# An antibody meets a phenylalanine on a helix

A phenylalanine projects from one of our target's helices, and side chains from both antibody chains gather around its ring. The target is a phosphate ABC transporter substrate-binding protein from Pseudoalteromonas, or possibly one domain of it.

Target sequence: MKIFKAIFFLTVLSSIVTTTSSAALSVVVNKNNTSELSEAQVKNIFMGKLGQFTDGTEAVPVLFEAGKGARTAFDDTVLQRNTSQVDAVWSKLIFTGRRSPPLQAKDASEVLKEISSNPKAIGYLESGDVTDSVRVLATF

Starting antibody Fv: VH: QVQLVQSGAEVKKPGASVKVSCKASGYTFTDHAIHWVRQAPGQGLEWMGRIDPEDGDTKYAPRLQDRVTMTRDTSTSTVYMELSSLRSEDTAVYYCARDHYLSNDYWGQGTTVTVSS VL: DVVMTQSPLSLPVTLGQPASISCKSSQSLQHSNGWTFLNWFQQRPGQSPRRLIYEVSNRDSGVPDRFSGSGSGTDFTLKISRVEAEDVGVYYCMQVKQELVTFGQGTRLEIK

Predicted starting complex, target first:
Amino acid sequence: MKIFKAIFFLTVLSSIVTTTSSAALSVVVNKNNTSELSEAQVKNIFMGKLGQFTDGTEAVPVLFEAGKGARTAFDDTVLQRNTSQVDAVWSKLIFTGRRSPPLQAKDASEVLKEISSNPKAIGYLESGDVTDSVRVLATF
Amino acid sequence: QVQLVQSGAEVKKPGASVKVSCKASGYTFTDHAIHWVRQAPGQGLEWMGRIDPEDGDTKYAPRLQDRVTMTRDTSTSTVYMELSSLRSEDTAVYYCARDHYLSNDYWGQGTTVTVSS
Amino acid sequence: DVVMTQSPLSLPVTLGQPASISCKSSQSLQHSNGWTFLNWFQQRPGQSPRRLIYEVSNRDSGVPDRFSGSGSGTDFTLKISRVEAEDVGVYYCMQVKQELVTFGQGTRLEIK
Repeated sequence: MKIFKAIFFLTVLSSIVTTTSSAALSVVVNKNNTSELSEAQVKNIFMGKLGQFTDGTEAVPVLFEAGKGARTAFDDTVLQRNTSQVDAVWSKLIFTGRRSPPLQAKDASEVLKEISSNPKAIGYLESGDVTDSVRVLATF
Repeated sequence: QVQLVQSGAEVKKPGASVKVSCKASGYTFTDHAIHWVRQAPGQGLEWMGRIDPEDGDTKYAPRLQDRVTMTRDTSTSTVYMELSSLRSEDTAVYYCARDHYLSNDYWGQGTTVTVSS
Repeated sequence: DVVMTQSPLSLPVTLGQPASISCKSSQSLQHSNGWTFLNWFQQRPGQSPRRLIYEVSNRDSGVPDRFSGSGSGTDFTLKISRVEAEDVGVYYCMQVKQELVTFGQGTRLEIK
């Protein structure tokens, strides 16, 4: 007559936590631009609600073309809008004479070129695309 | 589905006023300007003005600015165009149209306004 | 004020042949950031206008690729590579400058 030893195996349930990570996004300005902006002010510039840096100088936004570069990620993550909604707001502002059309870029190299050569320009990139030719103003 | 639905046909006497409504649906009402464009019988398109529904800001064609008023009601997603001191030359189909990409991507069905003595 | 002049005003075309419509502005439509707000609309008989092309050359969604826009400065062109029966109607150019909108007089396209 053999006695059953109950062995308690503690099964470690590995919870697979799937984290969806977005690529970090960096807002960039010319190296000679020493302006500081809050997160809300950055968002307002790219939604056309604010047209100036804090010193009153004009801020010229650089947007990627729809579906290019970091455009969808920035619109969704930072502006909490899809690209059609962002374009609609810009269309209205331009049409009503409140804002000039933003500059457009096809890729990260065009953003870097415009930002490094234009003291008024403000753009964004995936953080991995940032070079030392520009100054990072904010990261999201 | 984006829709702009306008009020029905109007018959007016010279010197009266007309107010045409345009109810928007299927999009965020305050994200897009609304234009008014009219077309006299057998004639081309004439831009009358636009309104930004977000704050009610307006710009009118210089030829009409003394007689046209545009307003909006954000609670009903509706814009209005009022034309005063009507003349026989104001007989036309009146369209509202949504702005997108600096152009008019959706148009209302049109409202016929007839001005006759 | 910007004046938009279309030519021709009446355009009879044989089915399947190309058509070309000119639109000229009284002043340059180029804005300081290089944008040109010149648009084309089609109005079929008994219908509201429909956008075809925005910003000189961008076809709107659902517009056939037989339609194309081109031009710069003061001179713009709408082309239809092969006219079809459904293309009958009036075509308008439209400009936006300094918050003001102006249409051309319209070009009536007919099948002859």

That ring is target Phe95. Its helix also carries Ala88, Ser91, Lys92 and Ile94, and the site continues through Pro101 to Gln104. Antibody residues are labelled VH or VL and numbered sequentially along each chain.

All structures and binding outcomes here are computer predictions, not measurements. Each design is compared with the parent sequence, the best one so far.

## 1. VL Trp35 to Arg

With VL Trp35 changed to Arg, predicted affinity worsens. The CDR-L1 tryptophan rests against target Pro101 and Gln104 and hydrogen-bonds to the Pro102 backbone. Losing its broad ring may cost packing, but the variant has no reliable pose to confirm this. The parent sequence stands.

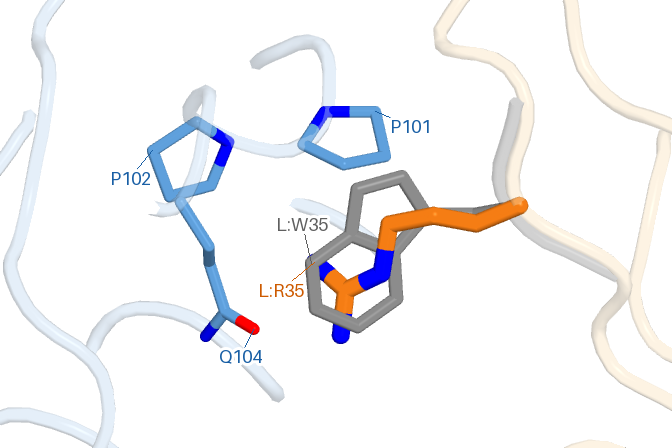
VL Trp35 (gray) to Arg (orange), laid onto the parent's pose, with target Pro101, Pro102 and Gln104 in blue. Each close-up shows one of several predicted models, with close polar atoms joined by dashes; the text counts only contacts that most of the models share.

## 2. VL Phe37 to Tyr

VL Phe37 to Tyr is a large predicted setback. This CDR-L1 ring lies against target Ile94 and Pro101, a nonpolar patch where an added hydroxyl may find neither room nor a partner. That is an inference, since the variant cannot be placed with confidence. Phenylalanine stays.

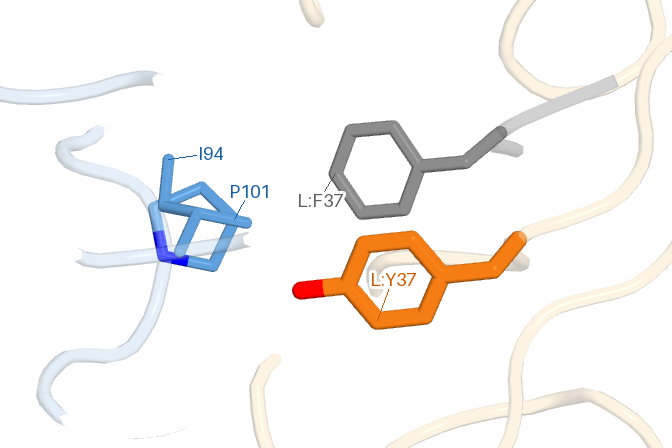
VL Phe37 to Tyr, with target Ile94 and Pro101.

## 3. VH Glu54 to Tyr and VL Val96 to Ile

Given VH Glu54 to Tyr and VL Val96 to Ile, the antibody is expected to bind far less readily. In the parent, the CDR-H2 glutamate forms a salt bridge with target Lys92, and the CDR-L3 valine touches Phe95. Tyrosine removes the charge, while isoleucine may crowd the ring. With no dependable pose or separate tests, neither can be singled out, and both are dropped.

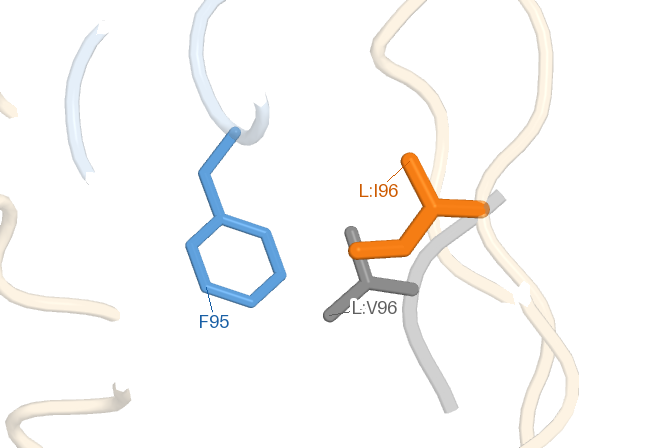
VL Val96 to Ile, with target Phe95.

## 4. VH Asp57 to Gly

Modelled affinity falls with VH Asp57 to Gly. The CDR-H2 aspartate pairs with target Arg98. Glycine gives up that charge and may loosen the loop, though the variant's binding geometry is uncertain. Aspartate is retained.

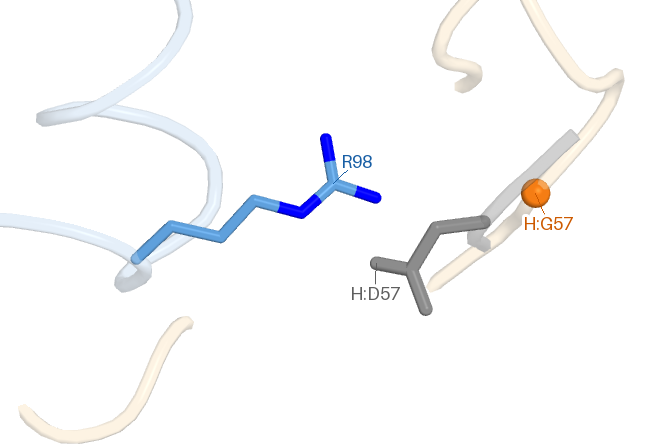
VH Asp57 to Gly, with target Arg98.

## 5. VL Glu99 to Ile

VL Glu99 to Ile computes as a neutral change. The CDR-L3 glutamate sits against target Thr96 and Gly97. Isoleucine keeps the Gly97 contact, while VH Asp52 picks up Thr96. The charge here seems dispensable, but the substitution is not carried forward.

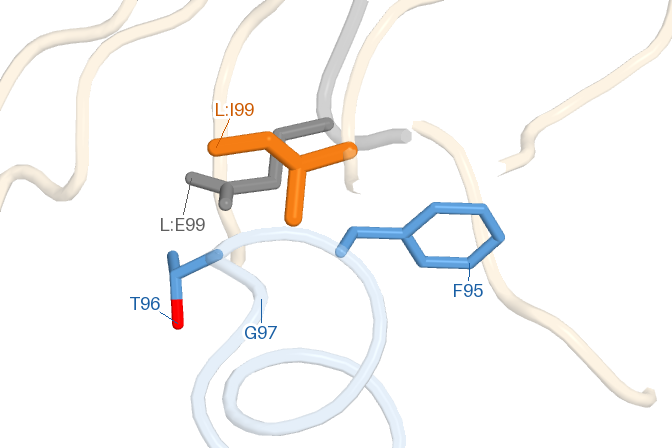
VL Glu99 to Ile, with target Phe95, Thr96 and Gly97.

## 6. VH Asn104 to Phe and VL Asn58 to Lys

After VH Asn104 to Phe and VL Asn58 to Lys, the antibody is predicted to bind more readily. Neither position, in CDR-H3 and CDR-L2 respectively, touches the target consistently before or after, so the contacts do not explain the gain. Both substitutions enter the parent sequence, their separate contributions unknown.

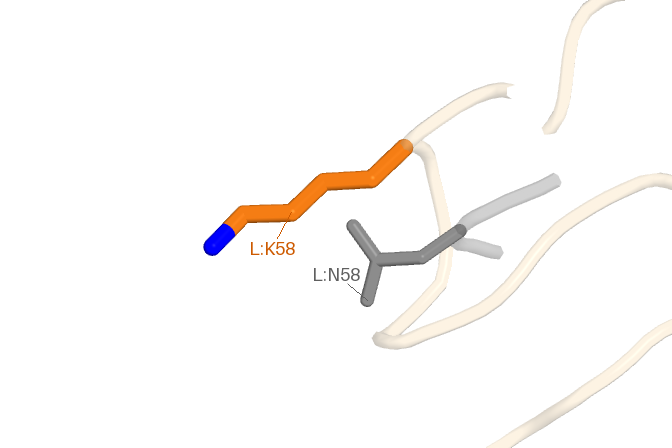
VL Asn58 to Lys, with no target residue near enough to draw.

## 7. VH Thr30 to Tyr

Predicted affinity holds steady with VH Thr30 to Tyr. Either residue hydrogen-bonds to target Lys92 through its own backbone, which probably explains why this CDR-H1 position tolerates a much larger side chain. The parent keeps threonine.

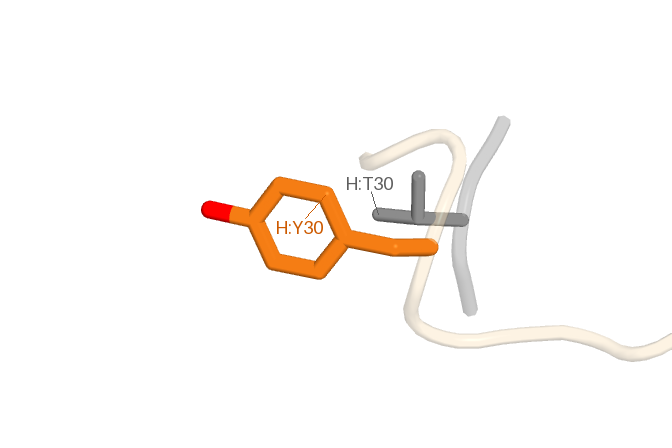
VH Thr30 to Tyr, with no target residue within drawing range.

## 8. VH Leu102 to Gly

VH Leu102 to Gly is a major setback in the predictions. The CDR-H3 leucine nestles against target Ile94 and Phe95 while its backbone hydrogen-bonds to Ser91. Glycine merely grazes Phe95 and loses the backbone bond too, suggesting that leucine both covers hydrophobic surface and steadies the loop. A salt bridge regained between VH Asp57 and target Arg98 does not compensate, and leucine stays.

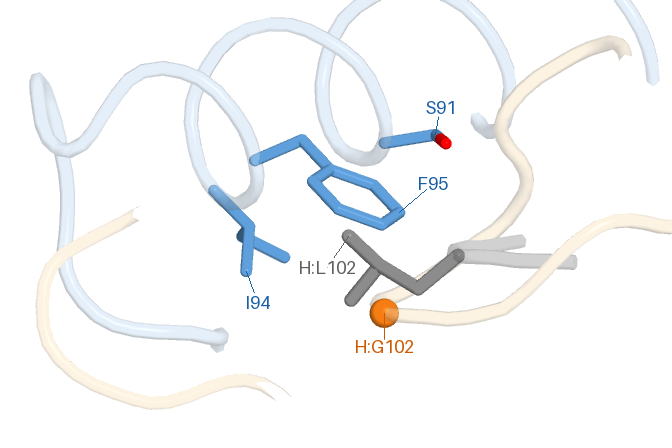
VH Leu102 to Gly, with target Ser91, Ile94 and Phe95.

## 9. VL Trp35 to Arg

With VL Trp35 to Arg made in the current parent, the antibody is expected to bind more readily. Arginine preserves the packing against target Pro101 and Gln104 and the bond to the Pro102 backbone, and adds a hydrogen bond to Gln104. Its long stem and polar tip seem suited to this mixed surface.

Elsewhere, VH Asp31 bonds to target Gln85, VL Ser32 bonds to target Ser100, and framework VH Trp47 meets target Phe95, while VH Tyr101 loses a hydrogen bond to target Asp87. Arginine is carried forward.

The same substitution fares worse in design 1. Only VH Phe104 and VL Lys58 distinguish the two parents, so its benefit appears to depend on one or both.

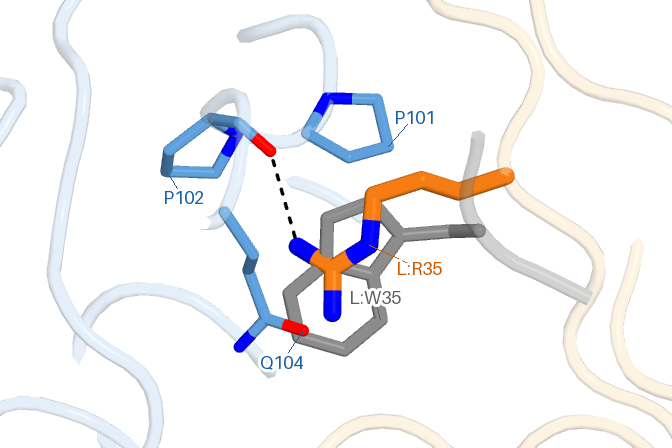
VL Trp35 to Arg, with target Pro101, Pro102 and Gln104.

## 10. VH Tyr101 to Gln

Computed affinity is maintained with VH Tyr101 to Gln. The CDR-H3 ring's packing against target Asp87, Trp90 and Ile94 disappears, but the backbone bond to Ser91 survives. Other contacts come and go, and gains such as a salt bridge from VH Asp52 to target Arg98 may offset the losses. The parent is unchanged.

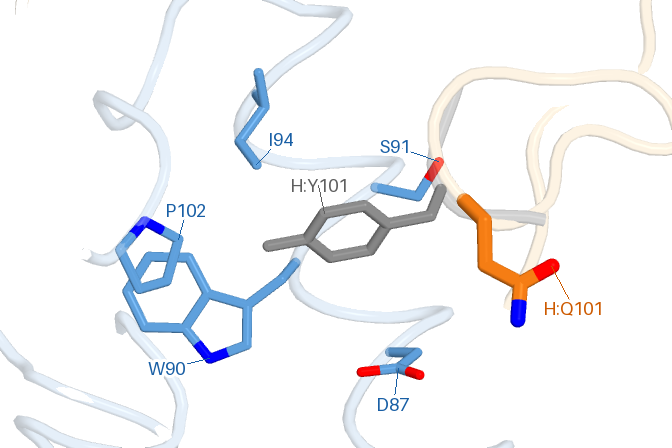
VH Tyr101 to Gln, with target Asp87, Trp90, Ser91, Ile94 and Pro102.

## 11. VH His32 to Thr

VH His32 to Thr brings a steep predicted setback. The CDR-H1 histidine lies against target Ala88, whereas threonine only brushes Ala88 and Lys92. Alanine protrudes little, so a short partner may struggle to reach it. Neighbouring VH Asp31 also trades its bond to target Gln85 for contacts with Arg81 and Val89, hinting at a shifted loop. Histidine remains.

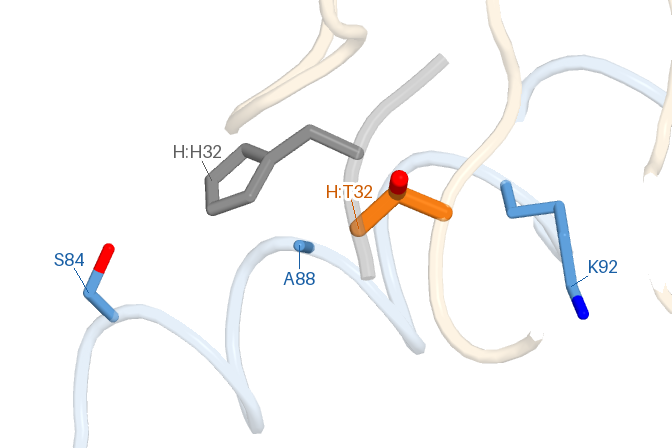
VH His32 to Thr, with target Ser84, Ala88 and Lys92.

## 12. VH Arg50 to Ile and VL Lys58 to Leu

Carrying VH Arg50 to Ile and VL Lys58 to Leu, the antibody is predicted to bind about as before. In CDR-H2, isoleucine keeps arginine's contact with target Phe95 and adds Thr96. Leucine loses a hydrogen bond that VL Lys58 now makes to target Gln104. Around target Phe95, VH Asp99 gains contact as VH Trp47 loses it. These effects may cancel, and neither substitution is kept.

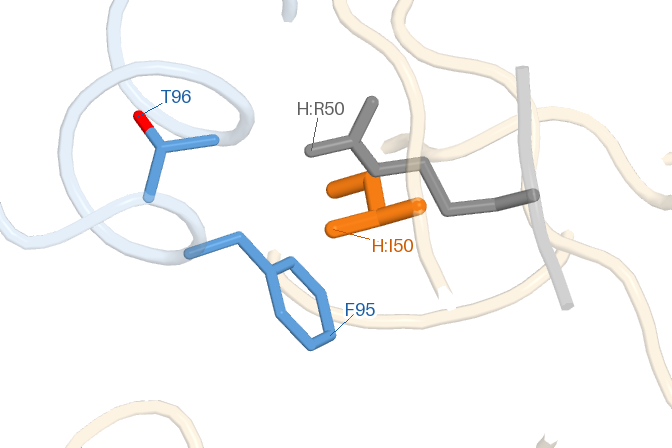
VH Arg50 to Ile, with target Phe95 and Thr96.

## 13. VH Ala33 to Ser

Predicted affinity improves with VH Ala33 to Ser. Both residues only skim target Lys92, but VH Asp31 gains a backbone hydrogen bond to that lysine, and VH Leu102 settles against target Ser91. The hydroxyl may therefore act indirectly, by adjusting how CDR-H1 sits. Serine joins the parent sequence.

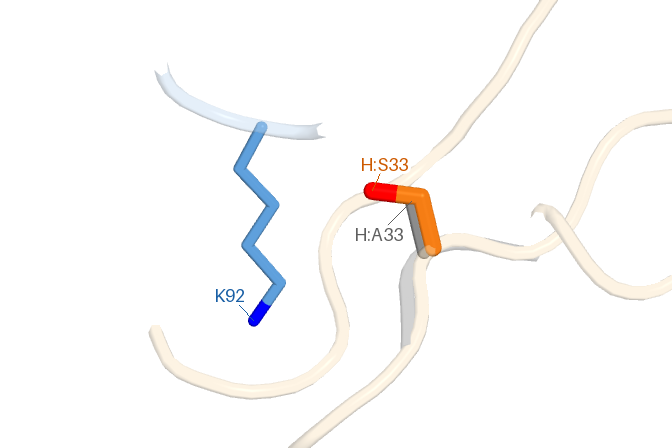
VH Ala33 to Ser, with target Lys92.

## 14. VL His31 to Ala

VL His31 to Ala is a modelled setback. Both side chains touch target Pro101 from CDR-L1, so the contacts alone do not explain it. A histidine ring may simply cover proline better than a methyl group can. Histidine is kept.

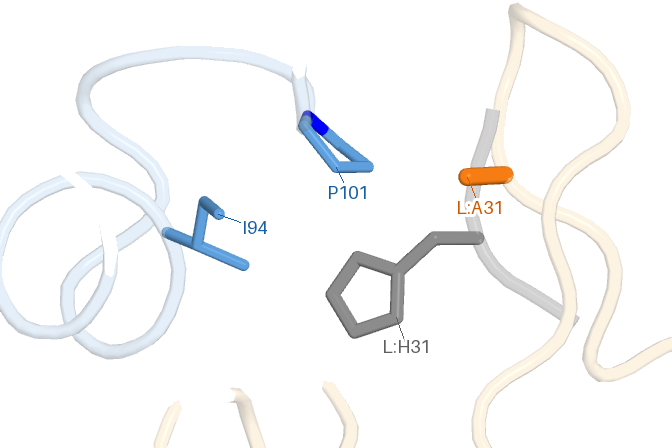
VL His31 to Ala, with target Ile94 and Pro101.

## What this target wants

The best overall is design 13, predicted to bind far better than the start. It carries VH Ala33 to Ser, VH Asn104 to Phe, VL Trp35 to Arg and VL Asn58 to Lys.

Final sequence: VH: QVQLVQSGAEVKKPGASVKVSCKASGYTFTDHSIHWVRQAPGQGLEWMGRIDPEDGDTKYAPRLQDRVTMTRDTSTSTVYMELSSLRSEDTAVYYCARDHYLSFDYWGQGTTVTVSS VL: DVVMTQSPLSLPVTLGQPASISCKSSQSLQHSNGRTFLNWFQQRPGQSPRRLIYEVSKRDSGVPDRFSGSGSGTDFTLKISRVEAEDVGVYYCMQVKQELVTFGQGTRLEIK

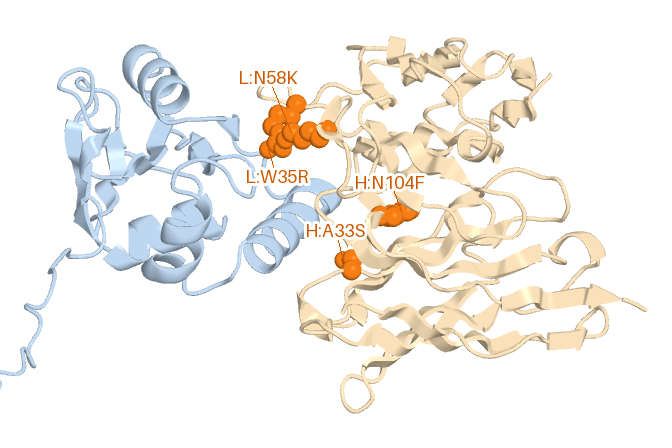
The final complex, with the target pale blue, the antibody pale orange and side chains that differ from the start as orange spheres.

The predictions favor a close-fitting hydrophobic centre around target Ile94 and Phe95, built from VH Leu102, VL Phe37 and VL Val96 and bordered by VH His35, Trp47 and Arg50. Along the helix, they favor the ring of VH His32 against target Ala88, with a small polar serine beside it at VH 33. Backbone bonds from VH 30 and VH 101 to target Lys92 and Ser91 survive the side chains tried, and VL 99 is also tolerant.

Against target Pro101 to Gln104, the predictions prefer histidine at VL 31 and a long hydrogen-bond donor, arginine, at VL 35, the latter only in the parent carrying VH Phe104 and VL Lys58.

They disfavor shrinking VH Leu102, VH His32 or VL His31, adding a hydroxyl to VL Phe37, replacing VH Asp57 with glycine, and combining VH Tyr54 with VL Ile96.